# A minibinder on the strands and loops of an ACT domain

The surface that the binder covered was a patch of β-strands and adjoining loops, bordered by a helix, on an ACT domain-containing protein from Desulfurellales. The binder was a helical miniprotein of 92 residues. All structures and binding outcomes here were predicted, with no measurements behind them.

Target sequence: MKSIKQISVFVENKPGRLLDVIEVLGGSDIDIKAISLADSSDFGIVRLICENPESAYKVINSSGFTASLTEVLAIAISDKPGSLAKVLRVLKESSINIEYMYGFSAKMKDHAVIIMKVSNLEETIKCCISNNVQILSENDIKSVV

Starting binder: MSIAEQIEAVVAAAGEEMMELLLKNGPNFLEYLHMRSKSNPELKRLFRKLIRLQFKLKRLEMAGETTLPKKLEKKFKKVLREIVKAIKKEEQ

Predicted structure:
């Protein structure tokens, strides 16, 4: 499977709601590999990459939060300057729309990892394969120390 | 009968189109609506209402409540029906 699952948690714009989500995951021994916070006028969206996303989704949802699972790509980027720009140019030339992206929290030895939500998943996967852009699987995410 | 079971009945009462959307999208449903709402102001307003209602429902569940208040049931059903209508309108 070429895509991974992100958990999208919809939270009230009230102090402490992000902490509540993080504490629920910690209480269930769920490790967070990447996190991003998107904000709107009425609510926030906490975006999470976890090792076992279906389990994390279940725990979060049963703990009183409103959550969704979202298919995203994990793109491995080499540490060389300009590597991200090369990937973004490849996607632009194939008319791939990127909805949002954020960095992986855990450090990989030879790579940075970018989490990316795209409007056309299958087209983006084909584009990445054709241009030798490495996509990380769920199993690849689990092997990160 | 749990609040979750009462919500399932409300979803069914909102119509076959809402049931189809939920079955098609499963756990992706809220993100699906969120993404569609970015380019549709009517859906954006309705999605905001839905999320606020979800917050209320989750608080009731966590408080151990077993009965969905009729006022909240009515609001939930109305918002779901309006969402279906807005999606159908966009698809024409």
């Amino acid at each position: 499977m070429k895509s991974i699952k992100q958990i999208s948690v919809f939270v009230e714009n009230k102090p402490g709601r992000l902490l509540d989500v993080i504490e629920v995951l910690g209480g269930s021994d769920i490790d967070i590999k990447a996190i991003s916070l998107a904000d709107s006028s009425d609510f926030g969206i906490v975006r999470l990459i976890c090792e076992n996303p279906e389990s994390a989704y279940k725990v979060i949802n049963s703990s009183g939060f409103t959550a969704s699972l979202t298919e995203v790509l994990a793109i491995a980027i080499s540490d060389k300057p300009g590597s991200l720009a090369k990937v973004l140019r490849v996607l632009k030339e194939s008319s791939i729309n990127i909805e949002y992206m954020y960095g992986f929290s855990a450090k990989m030895k030879d790579h940075a990892v970018i989490i990316m939500k795209v409007s056309n998943l299958e087209e983006t996967i084909k584009c990445c394969i054709s241009n030798n852009v490495q996509i990380l699987s769920e199993n690849d995410i689990k092997s990160v120390v | 009968m749990s609040i979750a079971e009462q919500i399932e009945a409300v979803v069914a009462a909102a119509g076959e189109e809402m049931m189809e959307l939920l079955l098609k999208n499963g756990p992706n449903f809220l993100e699906y609506l969120h993404m569609r709402s970015k380019s549709n102001p009517e859906l954006k307003r309705l999605f905001r209402k839905l999320i606020r209602l979800q917050f209320k429902l989750k608080r009731l569940e966590m408080a151990g409540e077993t009965t969905l208040p009729k006022k909240l049931e009515k609001k939930f059903k109305k918002v779901l029906r309006e969402i279906v209508k807005a999606i159908k309108k966009e698809e024409q």

Target Phe10 and Phe43 formed an aromatic patch, flanked by the acidic Glu12 and Asp42, while target Asn61 to Thr70 offered backbone and hydroxyl groups for hydrogen bonding. The binder met this surface with its third and fourth helices and the loop residue Pro27. Each step modified the baseline, the best design up to that point, and was compared with it.

## 1. Positions 34 and 47

With phenylalanine in place of His34 and aspartate in place of Phe47, predicted binding was weaker. His34 had rested against target Ile45, and Phe47 against target Phe10 and Phe43. The variant could not be placed reliably. A carboxylate would probably suit that aromatic patch poorly, although the substitutions were not separated.

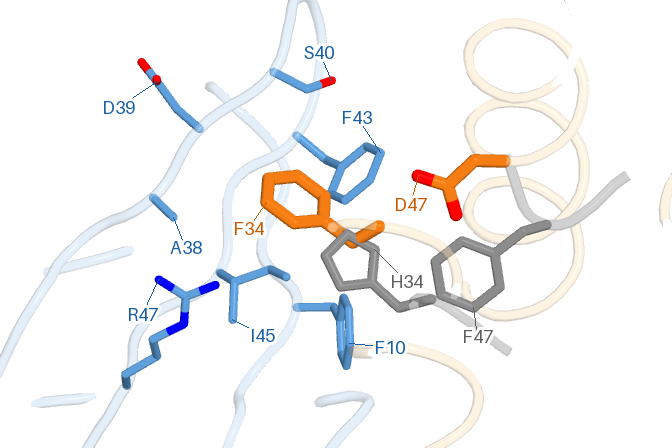
Phenylalanine in place of His34 and aspartate in place of Phe47 near target Phe10, Phe43 and Ile45, with old side chains gray, new ones orange and target residues blue. Each close-up shows one of several predicted models, with close polar atoms joined by dashes; the text counts only contacts that most of the models share.

## 2. Position 61

Isoleucine in place of Glu61 left predicted affinity about the same, and the baseline stood. Neither side chain made steady contact from this site on the fourth helix. Binder Lys58 lost its hydrogen bond to the backbone of target Asn61, at no evident cost.

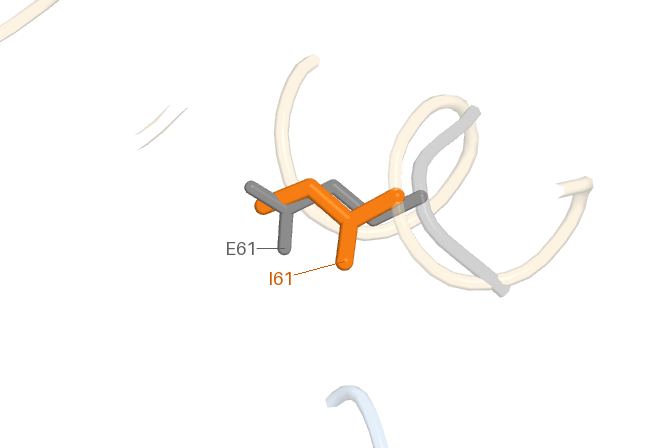
Isoleucine in place of Glu61, with no target residue near enough to draw.

## 3. Positions 55 and 62

A variant with methionine in place of Phe55 and valine in place of Met62 scored below the baseline. Phe55 had spanned target Phe10, Val11, Glu12 and Phe43, while Met62 lay against target Ser63 and Gly64. No dependable complex emerged. Losing the broad aromatic face may have mattered, but either substitution could have been responsible.

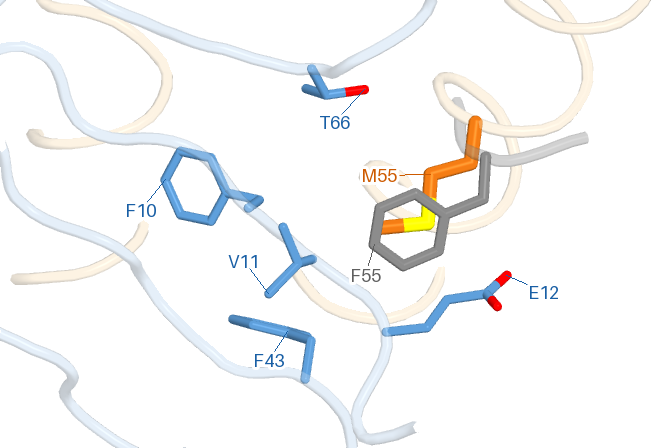
Methionine in place of Phe55, beside target Phe10, Val11, Glu12 and Phe43.

## 4. Position 35

Asparagine in place of Met35 made little difference to predicted binding and was not kept. This third-helix position lost its contact with target Glu99. Elsewhere, binder Glu31 shifted a hydrogen bond from target Ser8 to Thr70, and binder Lys58 shifted one from the backbone of target Asn61 to that of Ser63. The methionine appeared dispensable.

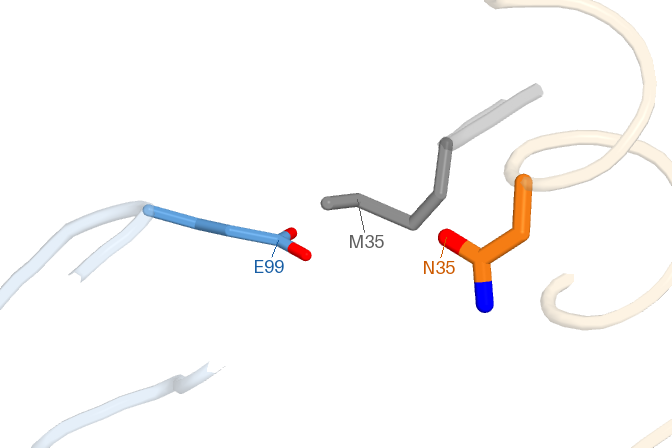
Asparagine in place of Met35, with target Glu99.

## 5. Position 51

With leucine in place of Ile51, predicted affinity increased, and this design became the baseline. Both isomers touched target Phe10 and Phe43 from the fourth helix. Binder Asn28 gained a hydrogen bond and packing with target Thr70, and binder Glu31 settled against target Ser8, although binder Phe55 left target Phe43. Leucine branches farther from the backbone, which may have let the helices seat more comfortably.

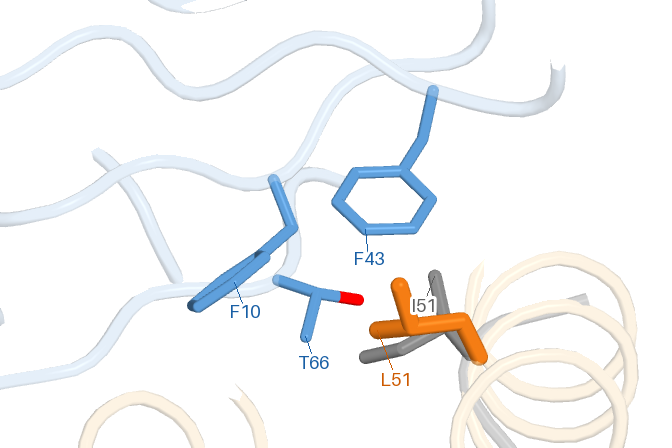
Leucine in place of Ile51, near target Phe10, Phe43 and Thr66.

## 6. Positions 30, 55 and 62

Tyrosine in place of Leu30, valine in place of Phe55 and threonine in place of Met62 made predicted binding much weaker. Leu30 and Phe55 had shared target Phe10, and Met62 had reached target Ser63 and Gly64. The new arrangement was uncertain. Valine and threonine are short, β-branched and less suited to helices, a possible explanation that this combination could not establish.

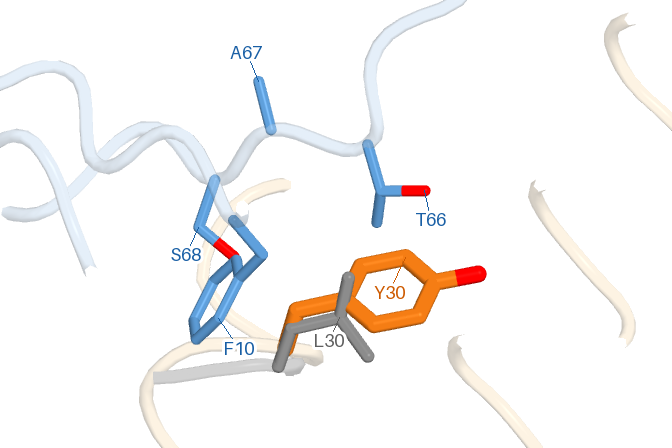
Tyrosine in place of Leu30, with target Phe10, Thr66, Ala67 and Ser68.

## 7. Positions 30, 54 and 58

The design with methionine in place of Leu30, leucine in place of Gln54 and valine in place of Lys58 scored far below the baseline, with no trustworthy binding geometry. Leu30 had touched target Phe10, and Gln54 had only grazed target Thr66. Lys58 had donated hydrogen bonds to the backbone of target Asn61 and Phe65. A valine side chain cannot do that, which plausibly contributed.

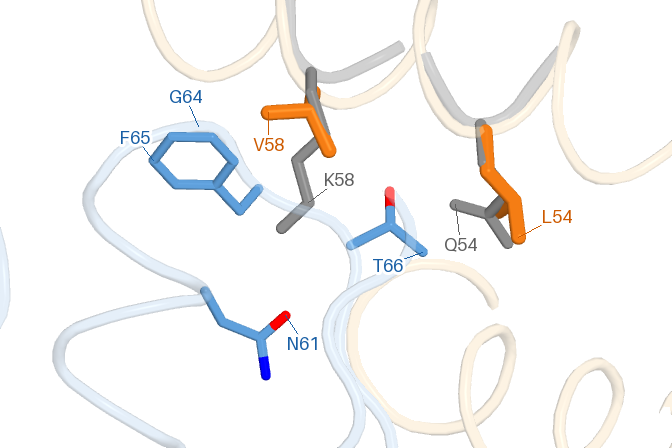
Valine in place of Lys58 and leucine in place of Gln54, laid onto the earlier design's pose beside target Asn61, Gly64, Phe65 and Thr66.

## 8. Position 30

Phenylalanine in place of Leu30 decreased predicted affinity. The new residue retained target Phe10, reached target Thr66 and formed a backbone hydrogen bond to target Ser68. However, binder Glu31 lost its hold on target Ser8, binder Asn28 lost packing with target Thr70, and binder Arg59 came near the similarly charged target Arg17. These costs may have outweighed the local gain.

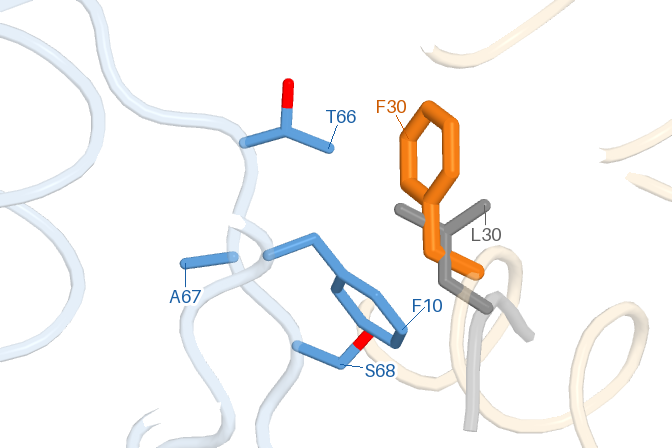
Phenylalanine in place of Leu30, near target Phe10, Thr66 and Ser68.

## 9. Position 48

With histidine in place of Arg48, the design scored about level with the baseline, so arginine stayed. Arg48 had formed a salt bridge with target Asp42. Histidine hydrogen-bonded to that aspartate, kept the packing against it and also touched target Phe43, perhaps compensating for the lost charge pair.

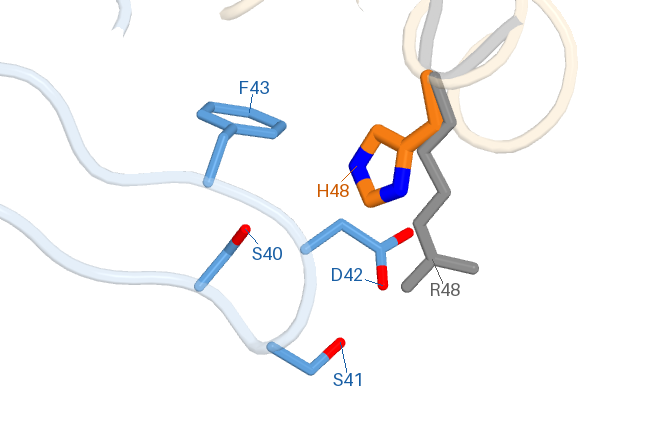
Histidine in place of Arg48, beside target Asp42 and Phe43.

## 10. Positions 58 and 61

Arginine in place of Lys58, together with isoleucine in place of Glu61, was expected to give a weaker binder. Arginine still lay against target Gly64 and Phe65 but lacked lysine's hydrogen bonds to the target backbone. Isoleucine brushed target Gly64, and binder Glu31 lost packing with target Ser8 and Phe10. Isoleucine alone had been neutral on an earlier baseline, pointing tentatively to a poor arginine fit in this setting.

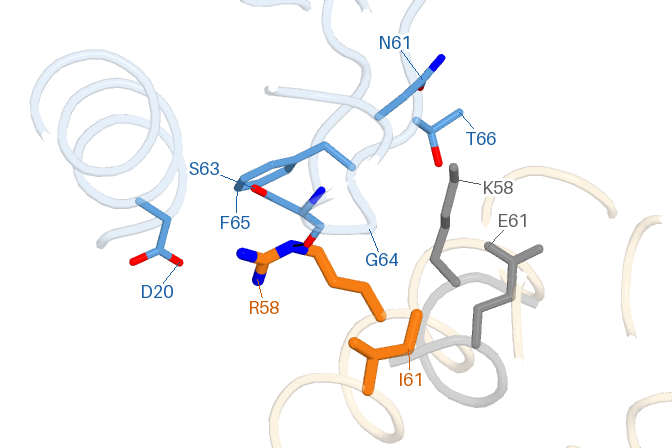
Arginine in place of Lys58 and isoleucine in place of Glu61, near target Asn61, Gly64 and Phe65.

## 11. Positions 48 and 51

With valine in place of Arg48 and phenylalanine in place of Leu51, predicted affinity decreased sharply, and the binder's position was unresolved. Valine could not preserve the salt bridge to target Asp42. Phenylalanine may also have been too bulky where leucine had met target Phe10 and Phe43.

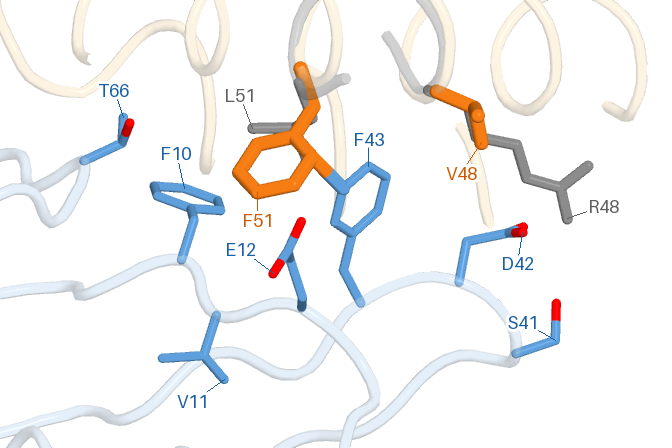
Phenylalanine in place of Leu51 and valine in place of Arg48, with target Phe10, Asp42 and Phe43.

## 12. Positions 51 and 58

Isoleucine in place of Leu51 and glutamine in place of Lys58 weakened predicted binding. Isoleucine still touched target Phe10 and Phe43, but binder Asn28 lost the contacts with target Thr70 gained in step 5. Glutamine touched only target Phe65, without lysine's hydrogen bonds. Both changes could have contributed.

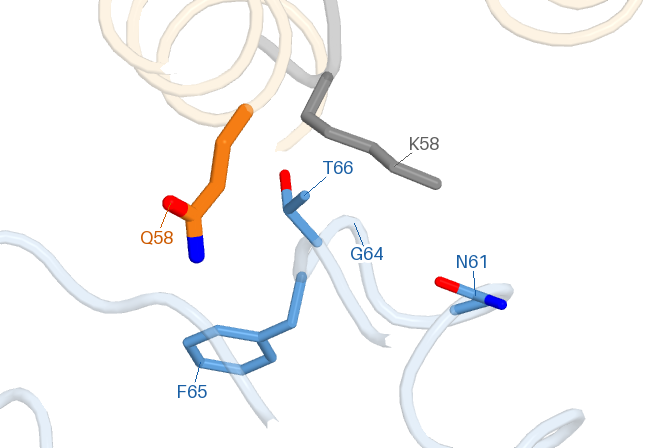
Glutamine in place of Lys58, beside target Asn61, Gly64 and Phe65.

## 13. Position 34

Methionine in place of His34 was expected to make a much weaker binder. From the third helix, histidine had contacted target Phe43 and Ile45, whereas the variant had no reliable placement. This lone substitution suggested that a flexible, nonpolar chain could not stand in for the compact, polar ring.

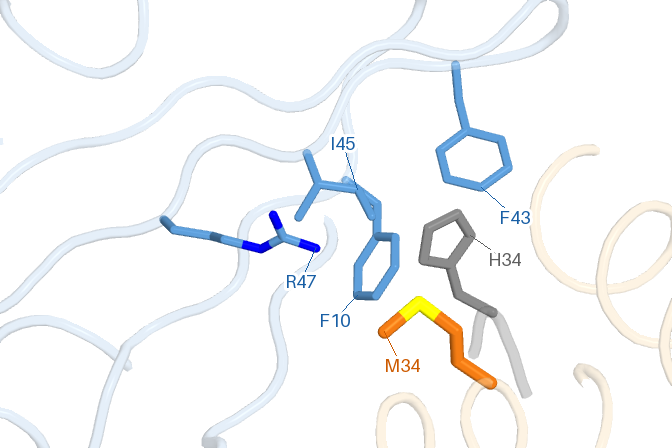
Methionine in place of His34, among target Phe10, Phe43, Ile45 and Arg47.

## 14. Positions 1, 35 and 51

Carrying arginine in place of Met1, glutamate in place of Met35 and isoleucine in place of Leu51, the design scored below the baseline. Position 1 made no steady contact in either form. Met35 had touched target Glu99 and Tyr100, and glutamate instead put a negative charge near that Glu99. Repulsion was plausible, but reversing step 5 might have sufficed, and binder Asn28 again lost target Thr70.

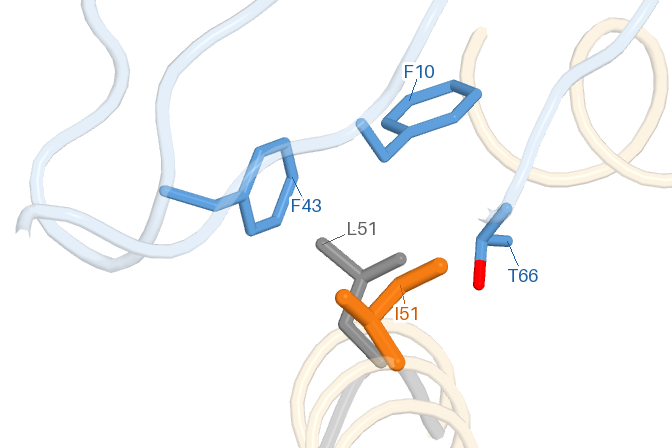
Isoleucine in place of Leu51, near target Phe10, Phe43 and Thr66.

## 15. Positions 30 and 58

With threonine in place of Leu30 and asparagine in place of Lys58, predicted binding was weaker. Threonine kept contact with target Phe10. Asparagine stayed against target Gly64 and Phe65, but exchanged lysine's bonds to the target backbone for one to target Thr66. Binder Glu31 also lost target Ser8, so the shorter side chains may have loosened the wider fit.

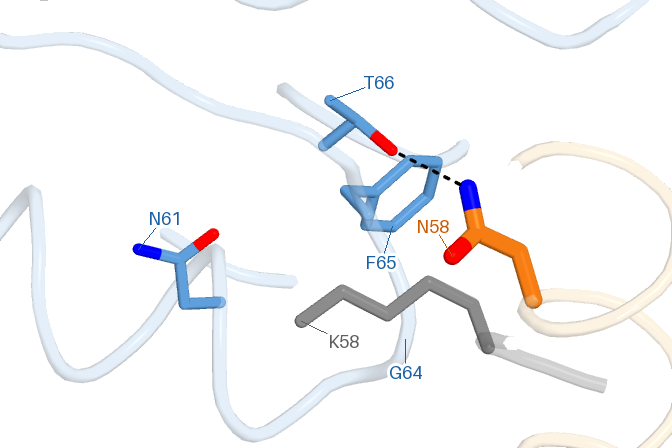
Asparagine in place of Lys58, with target Gly64, Phe65 and Thr66.

## 16. Positions 31 and 58

Glycine in place of Glu31 and alanine in place of Lys58 greatly decreased predicted affinity, leaving no credible complex. Glu31 had hydrogen-bonded to target Ser8, paired with target Arg47 and lain against target Phe10 and Ser68. Glycine removed that side chain and may have destabilized the third helix, while alanine could not supply lysine's hydrogen bonds. The share of each remained unknown.

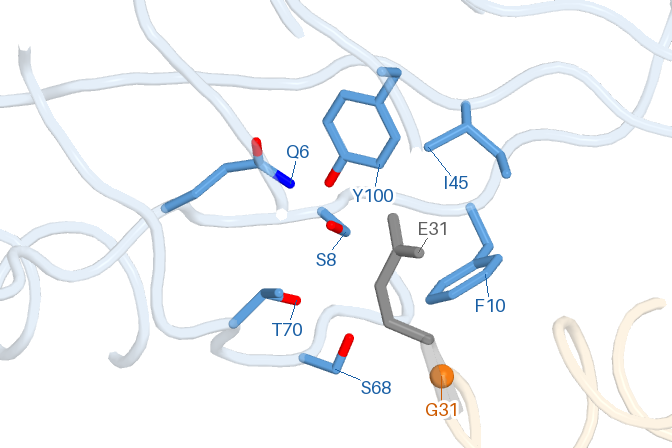
Glycine in place of Glu31, near target Ser8, Phe10, Ser68 and Thr70.

## 17. Positions 30, 58 and 62

Tyrosine in place of Leu30, arginine in place of Lys58 and lysine in place of Met62 made predicted binding stronger, and all three entered the baseline. Tyr30 kept target Phe10, added target Thr66 and made a backbone hydrogen bond to target Ser68. Arg58 lay along target Gly64 and Phe65, bonding to the backbone of target Ser63. Lys62 gave up methionine's packing and had no steady partner.

Unlike phenylalanine in step 8, tyrosine was accommodated with binder Glu31 still bonded to target Ser8. Yet Tyr30 and Arg58 had each appeared in a lower-scoring design, so the benefit probably depended on context.

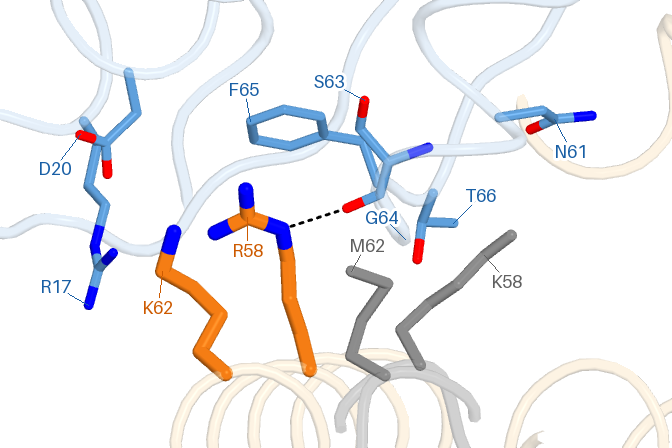
Arginine in place of Lys58 and lysine in place of Met62, near target Asp20, Ser63, Gly64 and Phe65.

## 18. Position 35

With alanine in place of Met35, the design scored above the baseline and replaced it. The contact with target Glu99 vanished and none was gained, so contacts did not explain the result. Alanine favors helices more than asparagine does, which might account for the difference from step 4, though the baselines also differed.

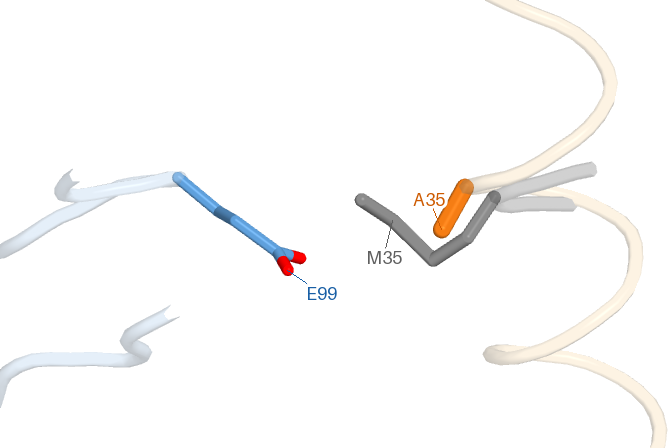
Alanine in place of Met35, with target Glu99.

## 19. Positions 4 and 54

Valine in place of Ala4 and arginine in place of Gln54 increased predicted affinity, and both were kept. Valine, on the first helix, reached target Ser62 where alanine had made no steady contact. Arginine retained glutamine's packing against target Thr66 and added hydrogen bonds to it and to the backbone of target Phe65. Binder Arg58 and Lys62 gained salt bridges with target Asp20, while binder Glu31 lost its bridge to target Arg47. Longer reach at either site may have helped secure this edge.

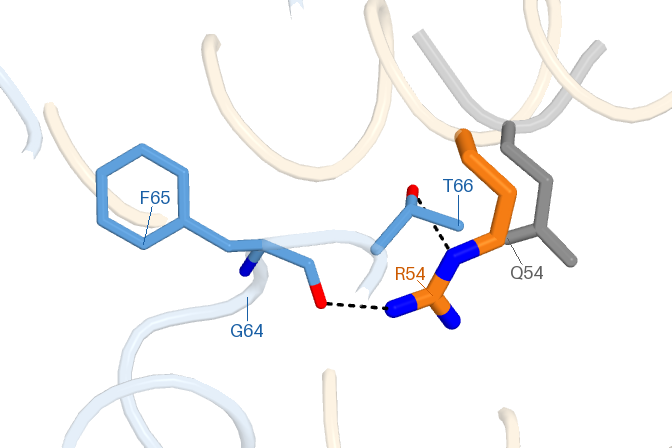
Arginine in place of Gln54, beside target Gly64, Phe65 and Thr66.

## What the target asked of a binder

Step 19 gave the best design, expected to be a much stronger binder than the start, with a confidently predicted interface. It carried Val4, Tyr30, Ala35, Leu51, Arg54, Arg58 and Lys62.

Final binder: MSIVEQIEAVVAAAGEEMMELLLKNGPNFYEYLHARSKSNPELKRLFRKLLRLRFKLRRLEKAGETTLPKKLEKKFKKVLREIVKAIKKEEQ

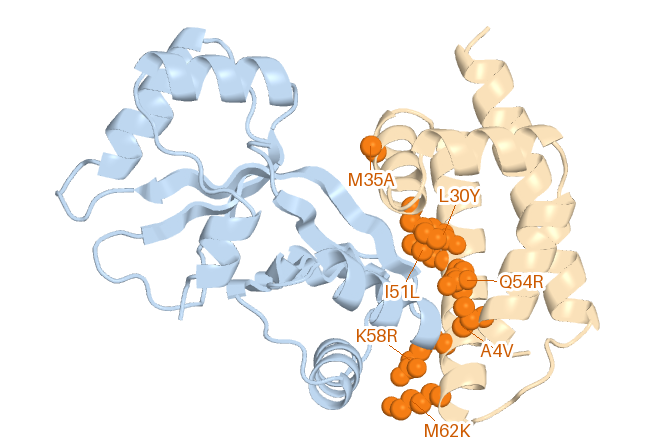
The final complex, with the target pale blue, the binder pale orange and side chains that differ from the start as orange spheres.

The predictions favored a closely fitted cover for target Phe10 and Phe43, built from binder Tyr30, His34, Phe47, Leu51 and Phe55. Shape seemed to count for more than hydrophobicity alone: leucine scored above isoleucine at 51, and histidine far above methionine at 34. Support for Tyr30, Phe47 and Phe55 came only from combined substitutions.

Around that core, the favored designs supplied polar partners. Binder Pro27, Asn28 and Glu31 hydrogen-bonded to the target's strands. Long, basic side chains at binder positions 54, 58 and 62 met the target's Ser63 to Thr66 segment or Asp20, while binder Val4 touched target Ser62. Target Asp42 accepted arginine or histidine at binder position 48, and target Glu12 paired with binder Arg59. Pro27, Asn28 and Arg59 were never varied.

The predictions also favored alanine at binder position 35, and disfavored combinations that put an acid against the aromatic patch or near target Glu99, enlarged binder Leu51, or shortened binder positions 31, 55 or 58. Extra local contact, as with phenylalanine at 30, was not enough when interactions elsewhere were lost.